# Fitting a nanobody to a response regulator's helices

Exposed aromatic and aliphatic side chains favor a greasy partner, while lysines, glutamines and glutamates need water or a polar one. This site mixed both kinds on a largely helical surface, so a binder had to cover the first without stranding the second. The target was a two-component system response regulator from Hyellaceae, and the binder was a 125-residue nanobody. All structures were computer models, and every effect on binding was predicted from them rather than measured.

Target sequence: MKNLLIVEDSFIDLNNFIPLFLRKGFNVLITRSGAEALRIIENSPPDIILLDVILPDISGFNVCQRLKQKAATKNIPVVICSIRKSEIEQFWGLKIGANAYLTKPVGQENLVNTIDRLVA

Starting nanobody: QVQLVESGGGSVQAGGSLRLSCAASGYTSGLSAMGWFRQAPGKEREGVAALDLDTGKTYYADSVKGRFTVSLDNAKNTVYLQMNSLKPEDTALYYCAAIQIWGGGGGGPSINFYWGQGTQVTVSA

Predicted structure:
Amino acid sequence: MKNLLIVEDSFIDLNNFIPLFLRKGFNVLITRSGAEALRIIENSPPDIILLDVILPDISGFNVCQRLKQKAATKNIPVVICSIRKSEIEQFWGLKIGANAYLTKPVGQENLVNTIDRLVA
Amino acid sequence: QVQLVESGGGSVQAGGSLRLSCAASGYTSGLSAMGWFRQAPGKEREGVAALDLDTGKTYYADSVKGRFTVSLDNAKNTVYLQMNSLKPEDTALYYCAAIQIWGGGGGGPSINFYWGQGTQVTVSA
């Protein structure tokens, strides 16, 4: 069973994501804060991270950057999923090491296929 | 380690132009992206323009498209930002940023991020 950490502040998106990934057989962990996400990841590294850019405390870009700069966490796949869809934000997200960047609204099939490909 | 040095900031009236430079020095092998961010007082740092050094593609914030152009001097690892038709809303501290990707042995590639110290651009009405 693979561990998926969802870092997401939106209750609407959490309500969509959680049942979807539970049906796919993931063990789903949730946090709504970037700082808490970093603490969780350091203590119990997940197999994959679904990460929103817009978080109440620090940007999801900062979370991704910090994970990809540390040897202990740099190989954990990070999927950014965010309403921020400008081409420059997508470019920087991928260049800081995110393994995929999906823009909201995201189709369930696209989201699942992306996660399955990266966790394999 | 890479060092980034910005230059070319200054004060200009609305409608004017400035050209910023960012020179990368040190261990510059593996530079994969260079670009520009800006931060106005009381606002978060935002991406302005970027150049993918692997493909040559350029990317711009919507607020600067058509007015700003990012370019590269390959021989000098120097990225330029030509800023035309400047507006008071462009007033900010402008930072150069770079991403370096290198390695690929048993531990996989390393990704390093670098920021310059910033150069001030002030656009008066």

Residues were numbered sequentially along each chain, without an antibody numbering scheme. A script chose the replacements, and each trial was built on and compared with the running best, initially the starting design.

## Trial 1: G107→A

Binder G107, in a glycine-rich stretch of CDR3, only grazed target loop residues K74 and N75. Adding G107→A was predicted to leave binding about the same. Alanine stayed just as peripheral, so its methyl group apparently had little to cover. It was not kept.

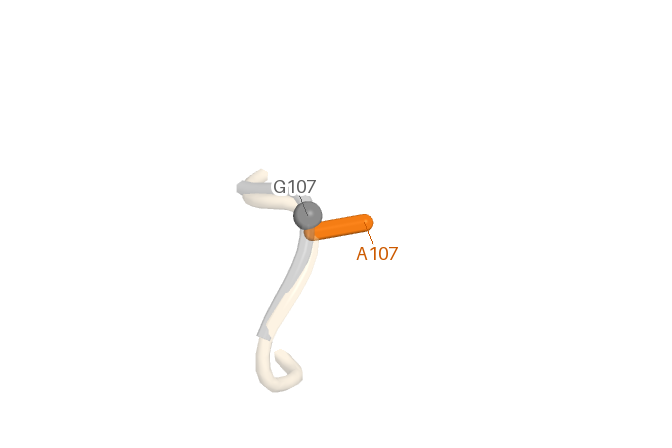
G107→A is shown with no target residue near enough to draw; close-ups color the old side chain gray, the new one orange and target residues blue. Only one of the repeated predictions is pictured each time, with dashes for its possible hydrogen bonds; some don't hold up in repeat predictions, and the text doesn't count them.

## Trial 2: M34→F/D54→E/G108→E

In the binder, M34 of CDR1 brushed target W92, D54 of CDR2 formed a salt bridge with target K95, and G108 of CDR3 skimmed target K74. There was reason to expect that M34→F/D54→E/G108→E made binding neither stronger nor weaker.

F34 remained marginal, E54 preserved the salt bridge, and E108 hydrogen-bonded to K74 through its backbone. Binder A97 settled against W92 as A33 and A50 left it. These exchanges may have balanced out, and the running best stood.

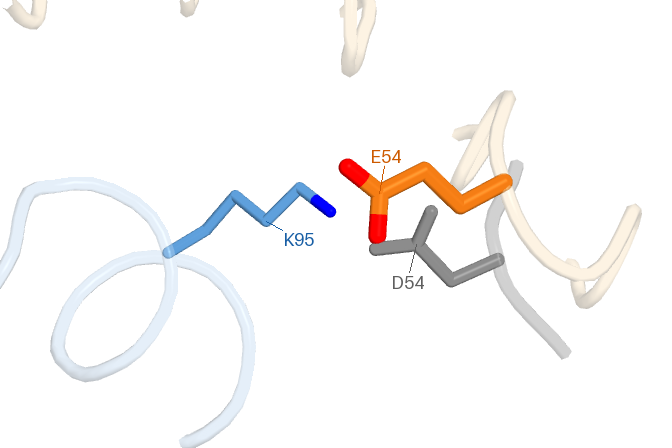
D54→E is shown beside target K95.

## Trial 3: I99→Q/F113→N

The binder was altered in CDR3 by I99→Q/F113→N. I99 had rested on target W92, K95 and I96, and F113 on target Q65, Q69 and I96. The predicted grip was greatly loosened, and the pair was rejected.

No reliable bound arrangement emerged. Placing polar amides against a hydrophobic patch was a plausible cause, although neither replacement could be blamed separately.

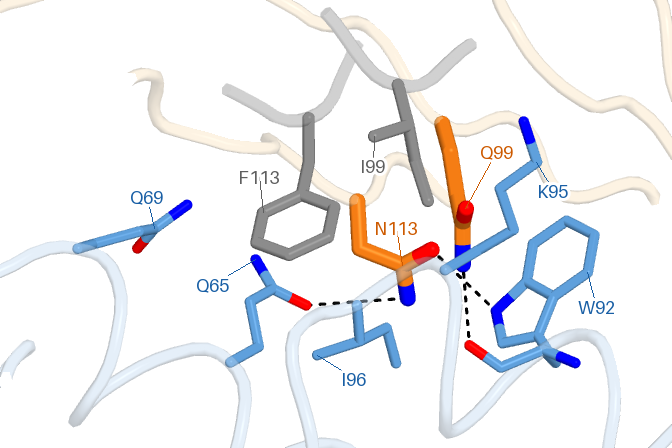
F113→N and I99→Q are shown with target Q65, Q69, W92, K95 and I96.

## Trial 4: S32→I/Y59→R/G107→S

Binder S32 in CDR1 hydrogen-bonded to target K95, Y59 in CDR2 lay across target E87, I88 and F91, and G107 bordered target K74 and N75. The computed consequence of S32→I/Y59→R/G107→S was a loss in binding, so the set was dropped.

I32 hardly reached K95, R59 kept E87 and F91 but lost I88, and S107 stayed peripheral. New framework contacts, from binder E44 to target I54 and binder G47 to target E89, evidently did not compensate. Both the missing hydrogen bonds and the reduced hydrophobic cover could have contributed.

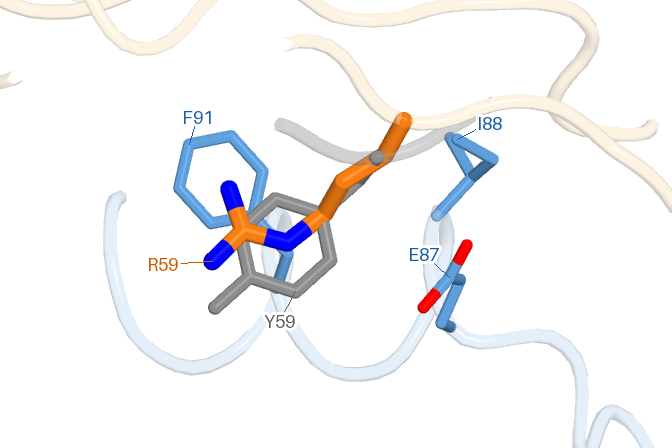
Y59→R is shown with target E87, I88 and F91.

## Trial 5: M34→T/A97→I/I99→S

This trial examined M34→T/A97→I/I99→S. Binder M34 and A97, the latter at the base of CDR3, lay at the fringe of target W92, while I99 covered W92, K95 and I96. Predicted binding worsened sharply, and nothing was carried forward.

The model could not place the binder with confidence. As in trial 3, position 99 had become polar, suggesting a need for hydrocarbon there, though crowding by I97 or disturbance from T34 remained possible.

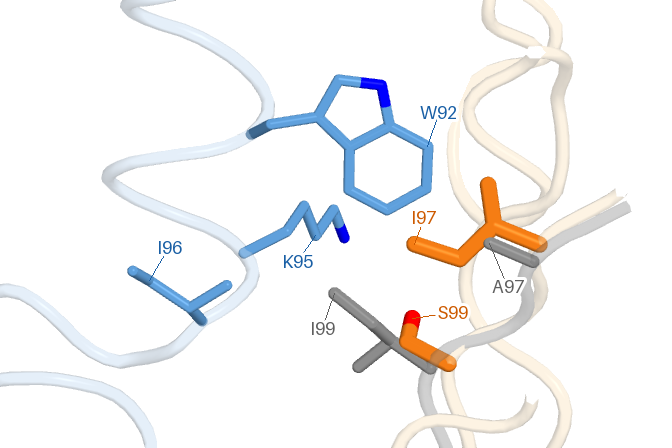
I99→S and A97→I are shown with target W92, K95 and I96.

## Trial 6: S32→L/D52→E

Binder S32 hydrogen-bonded to target K95, while D52 in CDR2 formed a salt bridge with that lysine and leaned on target F91. Adding S32→L/D52→E was expected to make binding much weaker, and both were discarded.

The complex had no dependable geometry. Leucine offered the lysine no side-chain hydrogen bond, and glutamate, despite conserving the charge, may have been too long for the space beside F91.

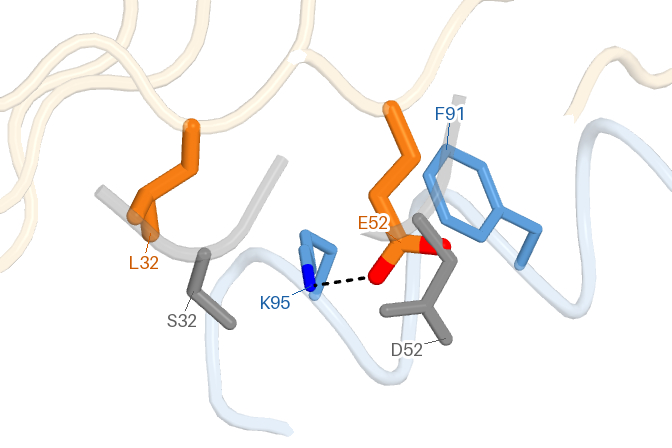
D52→E and S32→L are shown with target F91 and K95.

## Trial 7: P109→W

Binder P109 in CDR3 made only glancing contact with target K74. The models gave reason to expect weaker binding from P109→W, which was not retained.

The large indole found no additional packing. Elsewhere, the backbone hydrogen bond from binder S32 to target K95 disappeared, and one formed between binder G47 and target E89. These contacts did not clearly explain the loss; proline may have helped shape the loop.

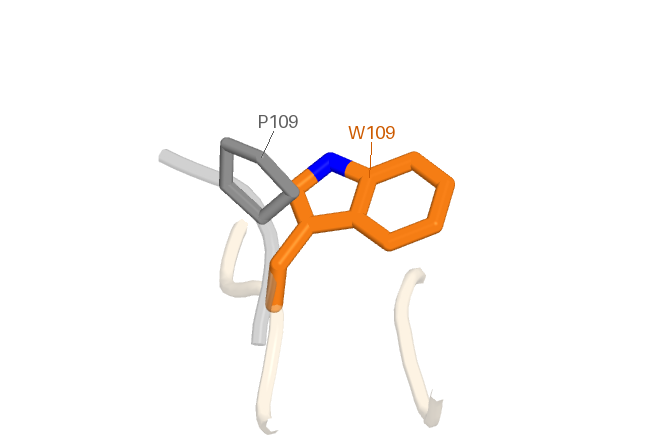
P109→W is shown with no target residue close enough to draw.

## Trial 8: G35→A

The binder was altered by G35→A, at the end of CDR1, where glycine had scarcely met target W92. Its modelled grip stayed about as it was, as did the running best.

Binder A35 and A97 now packed against W92, but A33 and A50 no longer did, and S32 lost its backbone bond to target K95. The methyl group seemed to redistribute contact around the tryptophan without adding to it.

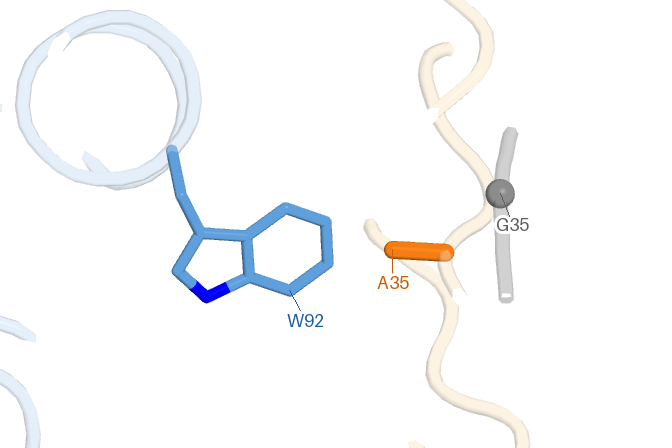
G35→A is shown beside target W92.

## Trial 9: Y59→R

Binder Y59, which spanned target E87, I88 and F91, was this time replaced alone. For Y59→R, the predicted consequence was a loss in binding, and tyrosine was retained.

Arginine again touched E87 and F91 but missed I88, and binder S32 lost its backbone bond to target K95. Although a positive charge near E87 looked attractive, no salt bridge appeared. The broad aromatic ring probably suited this partly hydrophobic surface better.

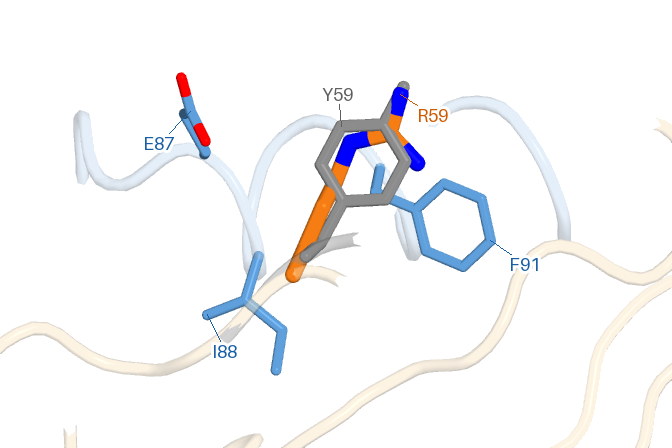
Y59→R is shown against target E87, I88 and F91.

## Trial 10: Y59→D/I111→F

Under examination here was Y59→D/I111→F. Binder Y59 covered target E87, I88 and F91, and I111 in CDR3 sat against target I96. Computed binding worsened greatly, and the pair was set aside.

No trustworthy complex was obtained. Aspartate removed the ring and would have brought negative charge near E87, while phenylalanine may have fitted poorly into isoleucine's space. Their effects could not be separated.

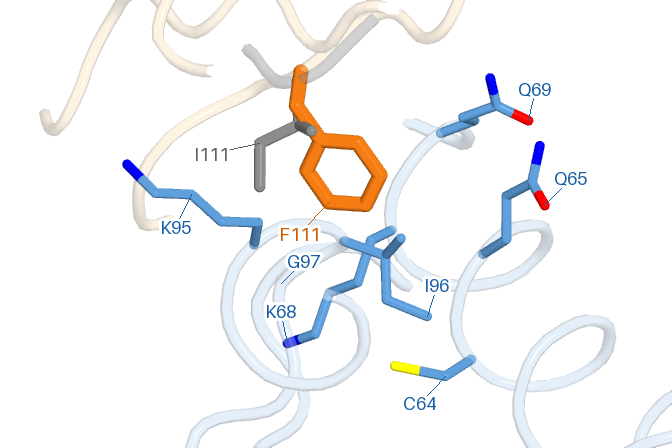
I111→F is shown on the earlier design's pose, with surrounding target residues including K68, Q69, K95 and I96.

## Trial 11: F113→T

Binder F113 lay against target Q65, Q69 and I96. Adding F113→T was predicted to make binding tighter, and this variant became the running best.

Threonine packed only against Q65. Binder A97 gained contact with target W92 while A33 lost it, and S32 gave up its backbone bond to target K95. The contacts alone did not explain the gain, but a smaller side chain may have let CDR3 seat more comfortably. Polarity was evidently tolerable here, which pointed suspicion in trial 3 toward I99→Q without clearing asparagine.

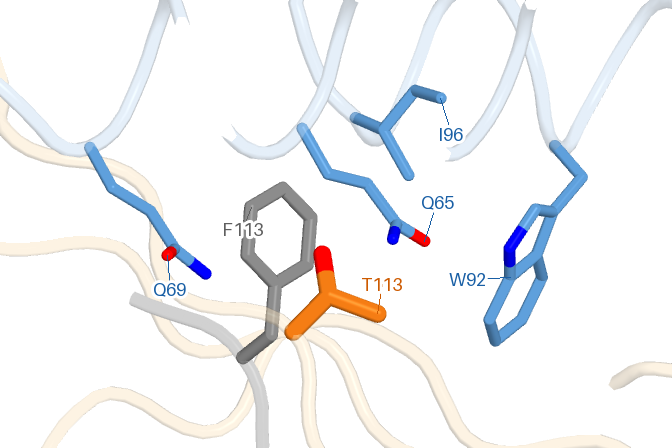
F113→T is shown with target Q65, Q69, W92 and I96.

## Trial 12: S32→D/I101→R/S110→I

Binder S32 still hydrogen-bonded to target K95, while I101 and S110 in CDR3 only brushed target K95 and K74, respectively. There was reason to expect stronger binding from S32→D/I101→R/S110→I, and all three entered the running best.

D32 packed against K95 and formed a salt bridge with it. R101 hydrogen-bonded to that lysine's backbone, though this brought like charges close. I110 packed against target Q69 and K74. Binder I111 also gained a backbone-to-backbone hydrogen bond with target K68, while G107 lost its bond to target N75. Better charge pairing and added packing were both plausible contributors, but neither was isolated.

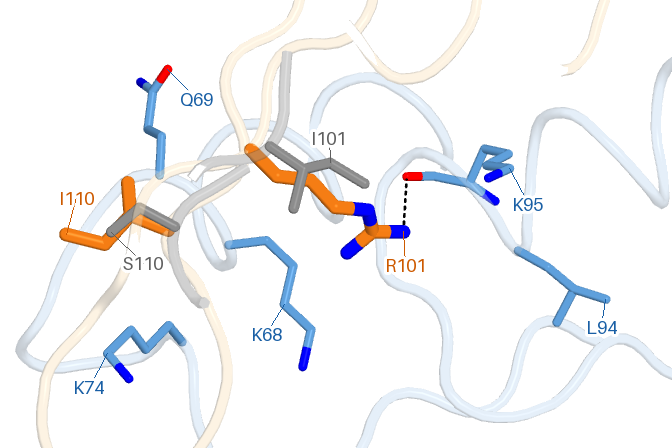
S110→I and I101→R are shown with target K68, Q69, K74, L94 and K95.

## Trial 13: A33→Q/M34→W/I111→H

The binder was altered by A33→Q/M34→W/I111→H. A33 in CDR1 had nestled against target F91 and K95, M34 had grazed target W92, and I111 had packed on target K68 and I96 while bonding to the K68 backbone. The predicted grip was loosened severely, so the set was rejected.

Q33 lost F91, W34 stayed marginal, and H111 lost both the packing and the backbone bond. The salt bridge from binder D32 to K95 also vanished, as did binder A50's contact with target I88. The bulkier residues probably disturbed the fit in several places.

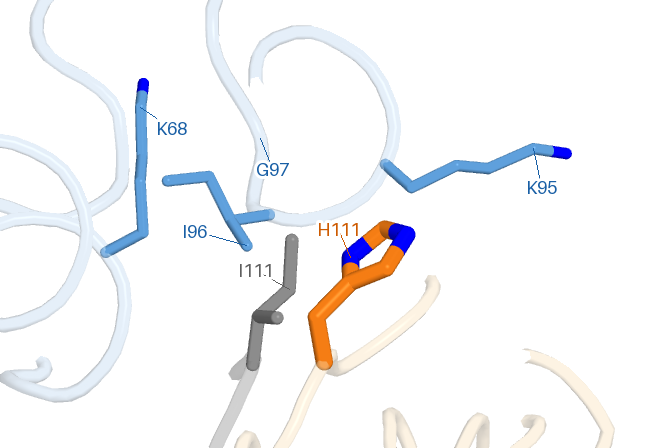
I111→H is shown with target K68, K95, I96 and G97.

## Trial 14: M34→F/I99→V

Binder M34 sat at the edge of target W92, and I99 contacted target W92, K95 and I96. The computed consequence of M34→F/I99→V was a gain in binding, making this the running best.

F34 still hardly touched W92, and V99 packed against W92 alone. Binder A50 lost contact with W92, and binder Y60 lost a backbone bond to target E87, so the contacts offered no clear explanation. Valine preserved the hydrophobic character that glutamine and serine had lacked, and phenylalanine may have altered the nanobody's internal packing. Credit belonged to the pair.

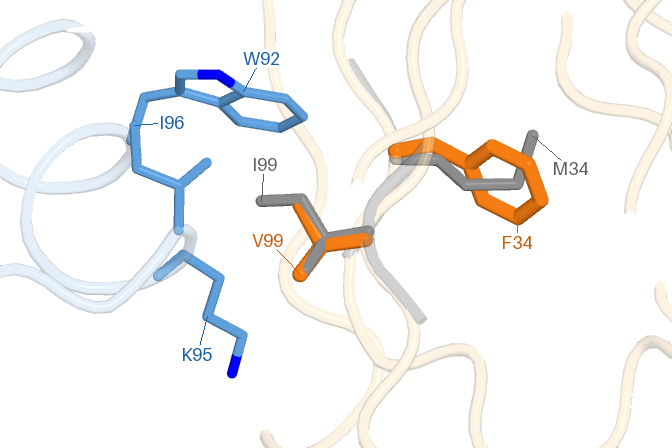
I99→V and M34→F are shown with target W92, K95 and I96.

## Trial 15: R101→K/N112→F

This trial concerned R101→K/N112→F in CDR3. Binder R101 hydrogen-bonded to the backbone of target K95, close to its positive charge, and N112 skimmed target Q69. Predicted binding held about level, and neither replacement was adopted.

K101 had no persistent target contact, while F112 packed against Q69. The lost hydrogen bond may have been offset by reduced repulsion and new packing, or all these effects may have been small.

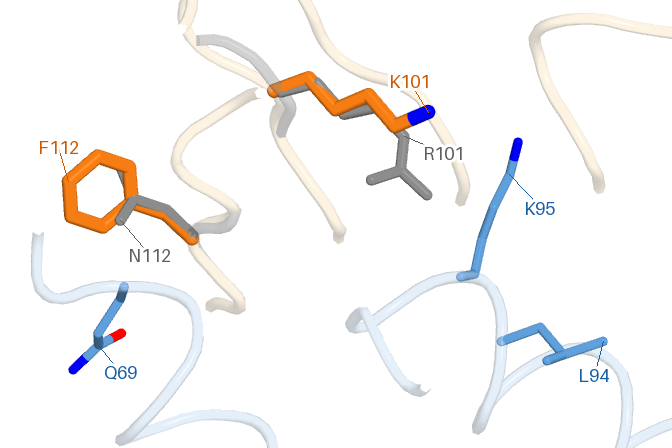
R101→K and N112→F are shown with target Q69, L94 and K95.

## Trial 16: I111→A

Binder I111 packed against target I96 and shared a backbone hydrogen bond with target K68. Adding I111→A was expected to make binding weaker, and isoleucine stayed.

Alanine kept neither interaction, and binder I110 lost its packing on target Q69. New hydrogen bonds, from binder T113 to target Q69 and binder W115 to target Q65, apparently fell short of compensating. Together with the phenylalanine and histidine variants, this suggested a need for a medium-sized aliphatic side chain.

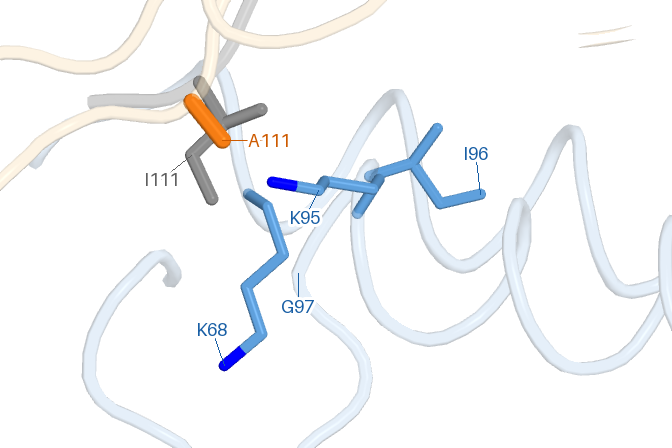
I111→A is shown with target K68, K95, I96 and G97.

## Trial 17: A33→Q/A50→W

Binder A33 lay against target F91 and K95, and A50 in CDR2 against target I88 and F91. There was reason to expect far weaker binding from A33→Q/A50→W, and the running best was unchanged.

The model found no convincing way to dock the variant. Both alanines flanked F91, so larger side chains probably left too little room for its ring. Neither replacement was tested alone.

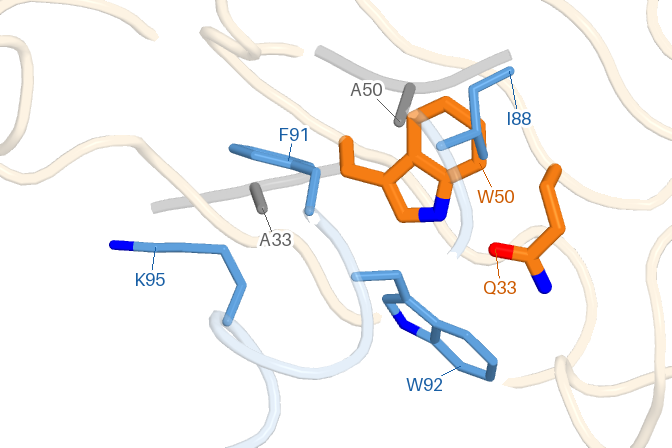
A50→W and A33→Q are shown with target I88, F91, W92 and K95.

## The resulting design

The overall best came from trial 14 and carried S32→D/M34→F/I99→V/I101→R/S110→I/F113→T. It was predicted to bind far better than the starting nanobody, and its interface was modelled with confidence.

Final nanobody: QVQLVESGGGSVQAGGSLRLSCAASGYTSGLDAFGWFRQAPGKEREGVAALDLDTGKTYYADSVKGRFTVSLDNAKNTVYLQMNSLKPEDTALYYCAAVQRWGGGGGGPIINTYWGQGTQVTVSA

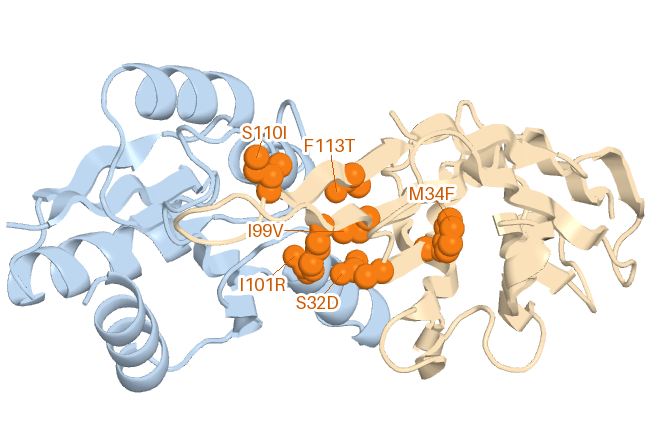
The final complex is shown with the target in pale blue, the binder in pale orange and the side chains that differ from the start as orange spheres.

## What this target wanted from a binder

The predictions favored close hydrophobic cover over target I88, F91, W92 and I96. On the binder, that meant small alanines at 33 and 50, tyrosine at 59, and branched aliphatic residues at 99 and 111, with F37 and A97 also meeting W92.

Around this patch, the favored design set binder aspartates 32, 52 and 54 against target K95 and paired framework E44 with target R84. Its CDR3 backbone hydrogen-bonded to target K68, K74 and N75, while I110 packed against target Q69 and K74. Threonine was preferred to phenylalanine at binder position 113, the only gain traced to a single replacement.

The predictions argued against arginine at binder position 59, tryptophan at 109 and alanine at 111. Less certainly, because they came in combinations, they disfavored polar residues at 99, greasy ones at 32, aspartate at 59, rings at 111 and longer side chains at 33, 50 or 52. Throughout, a side chain's fit appeared to matter more than how much of the target it touched.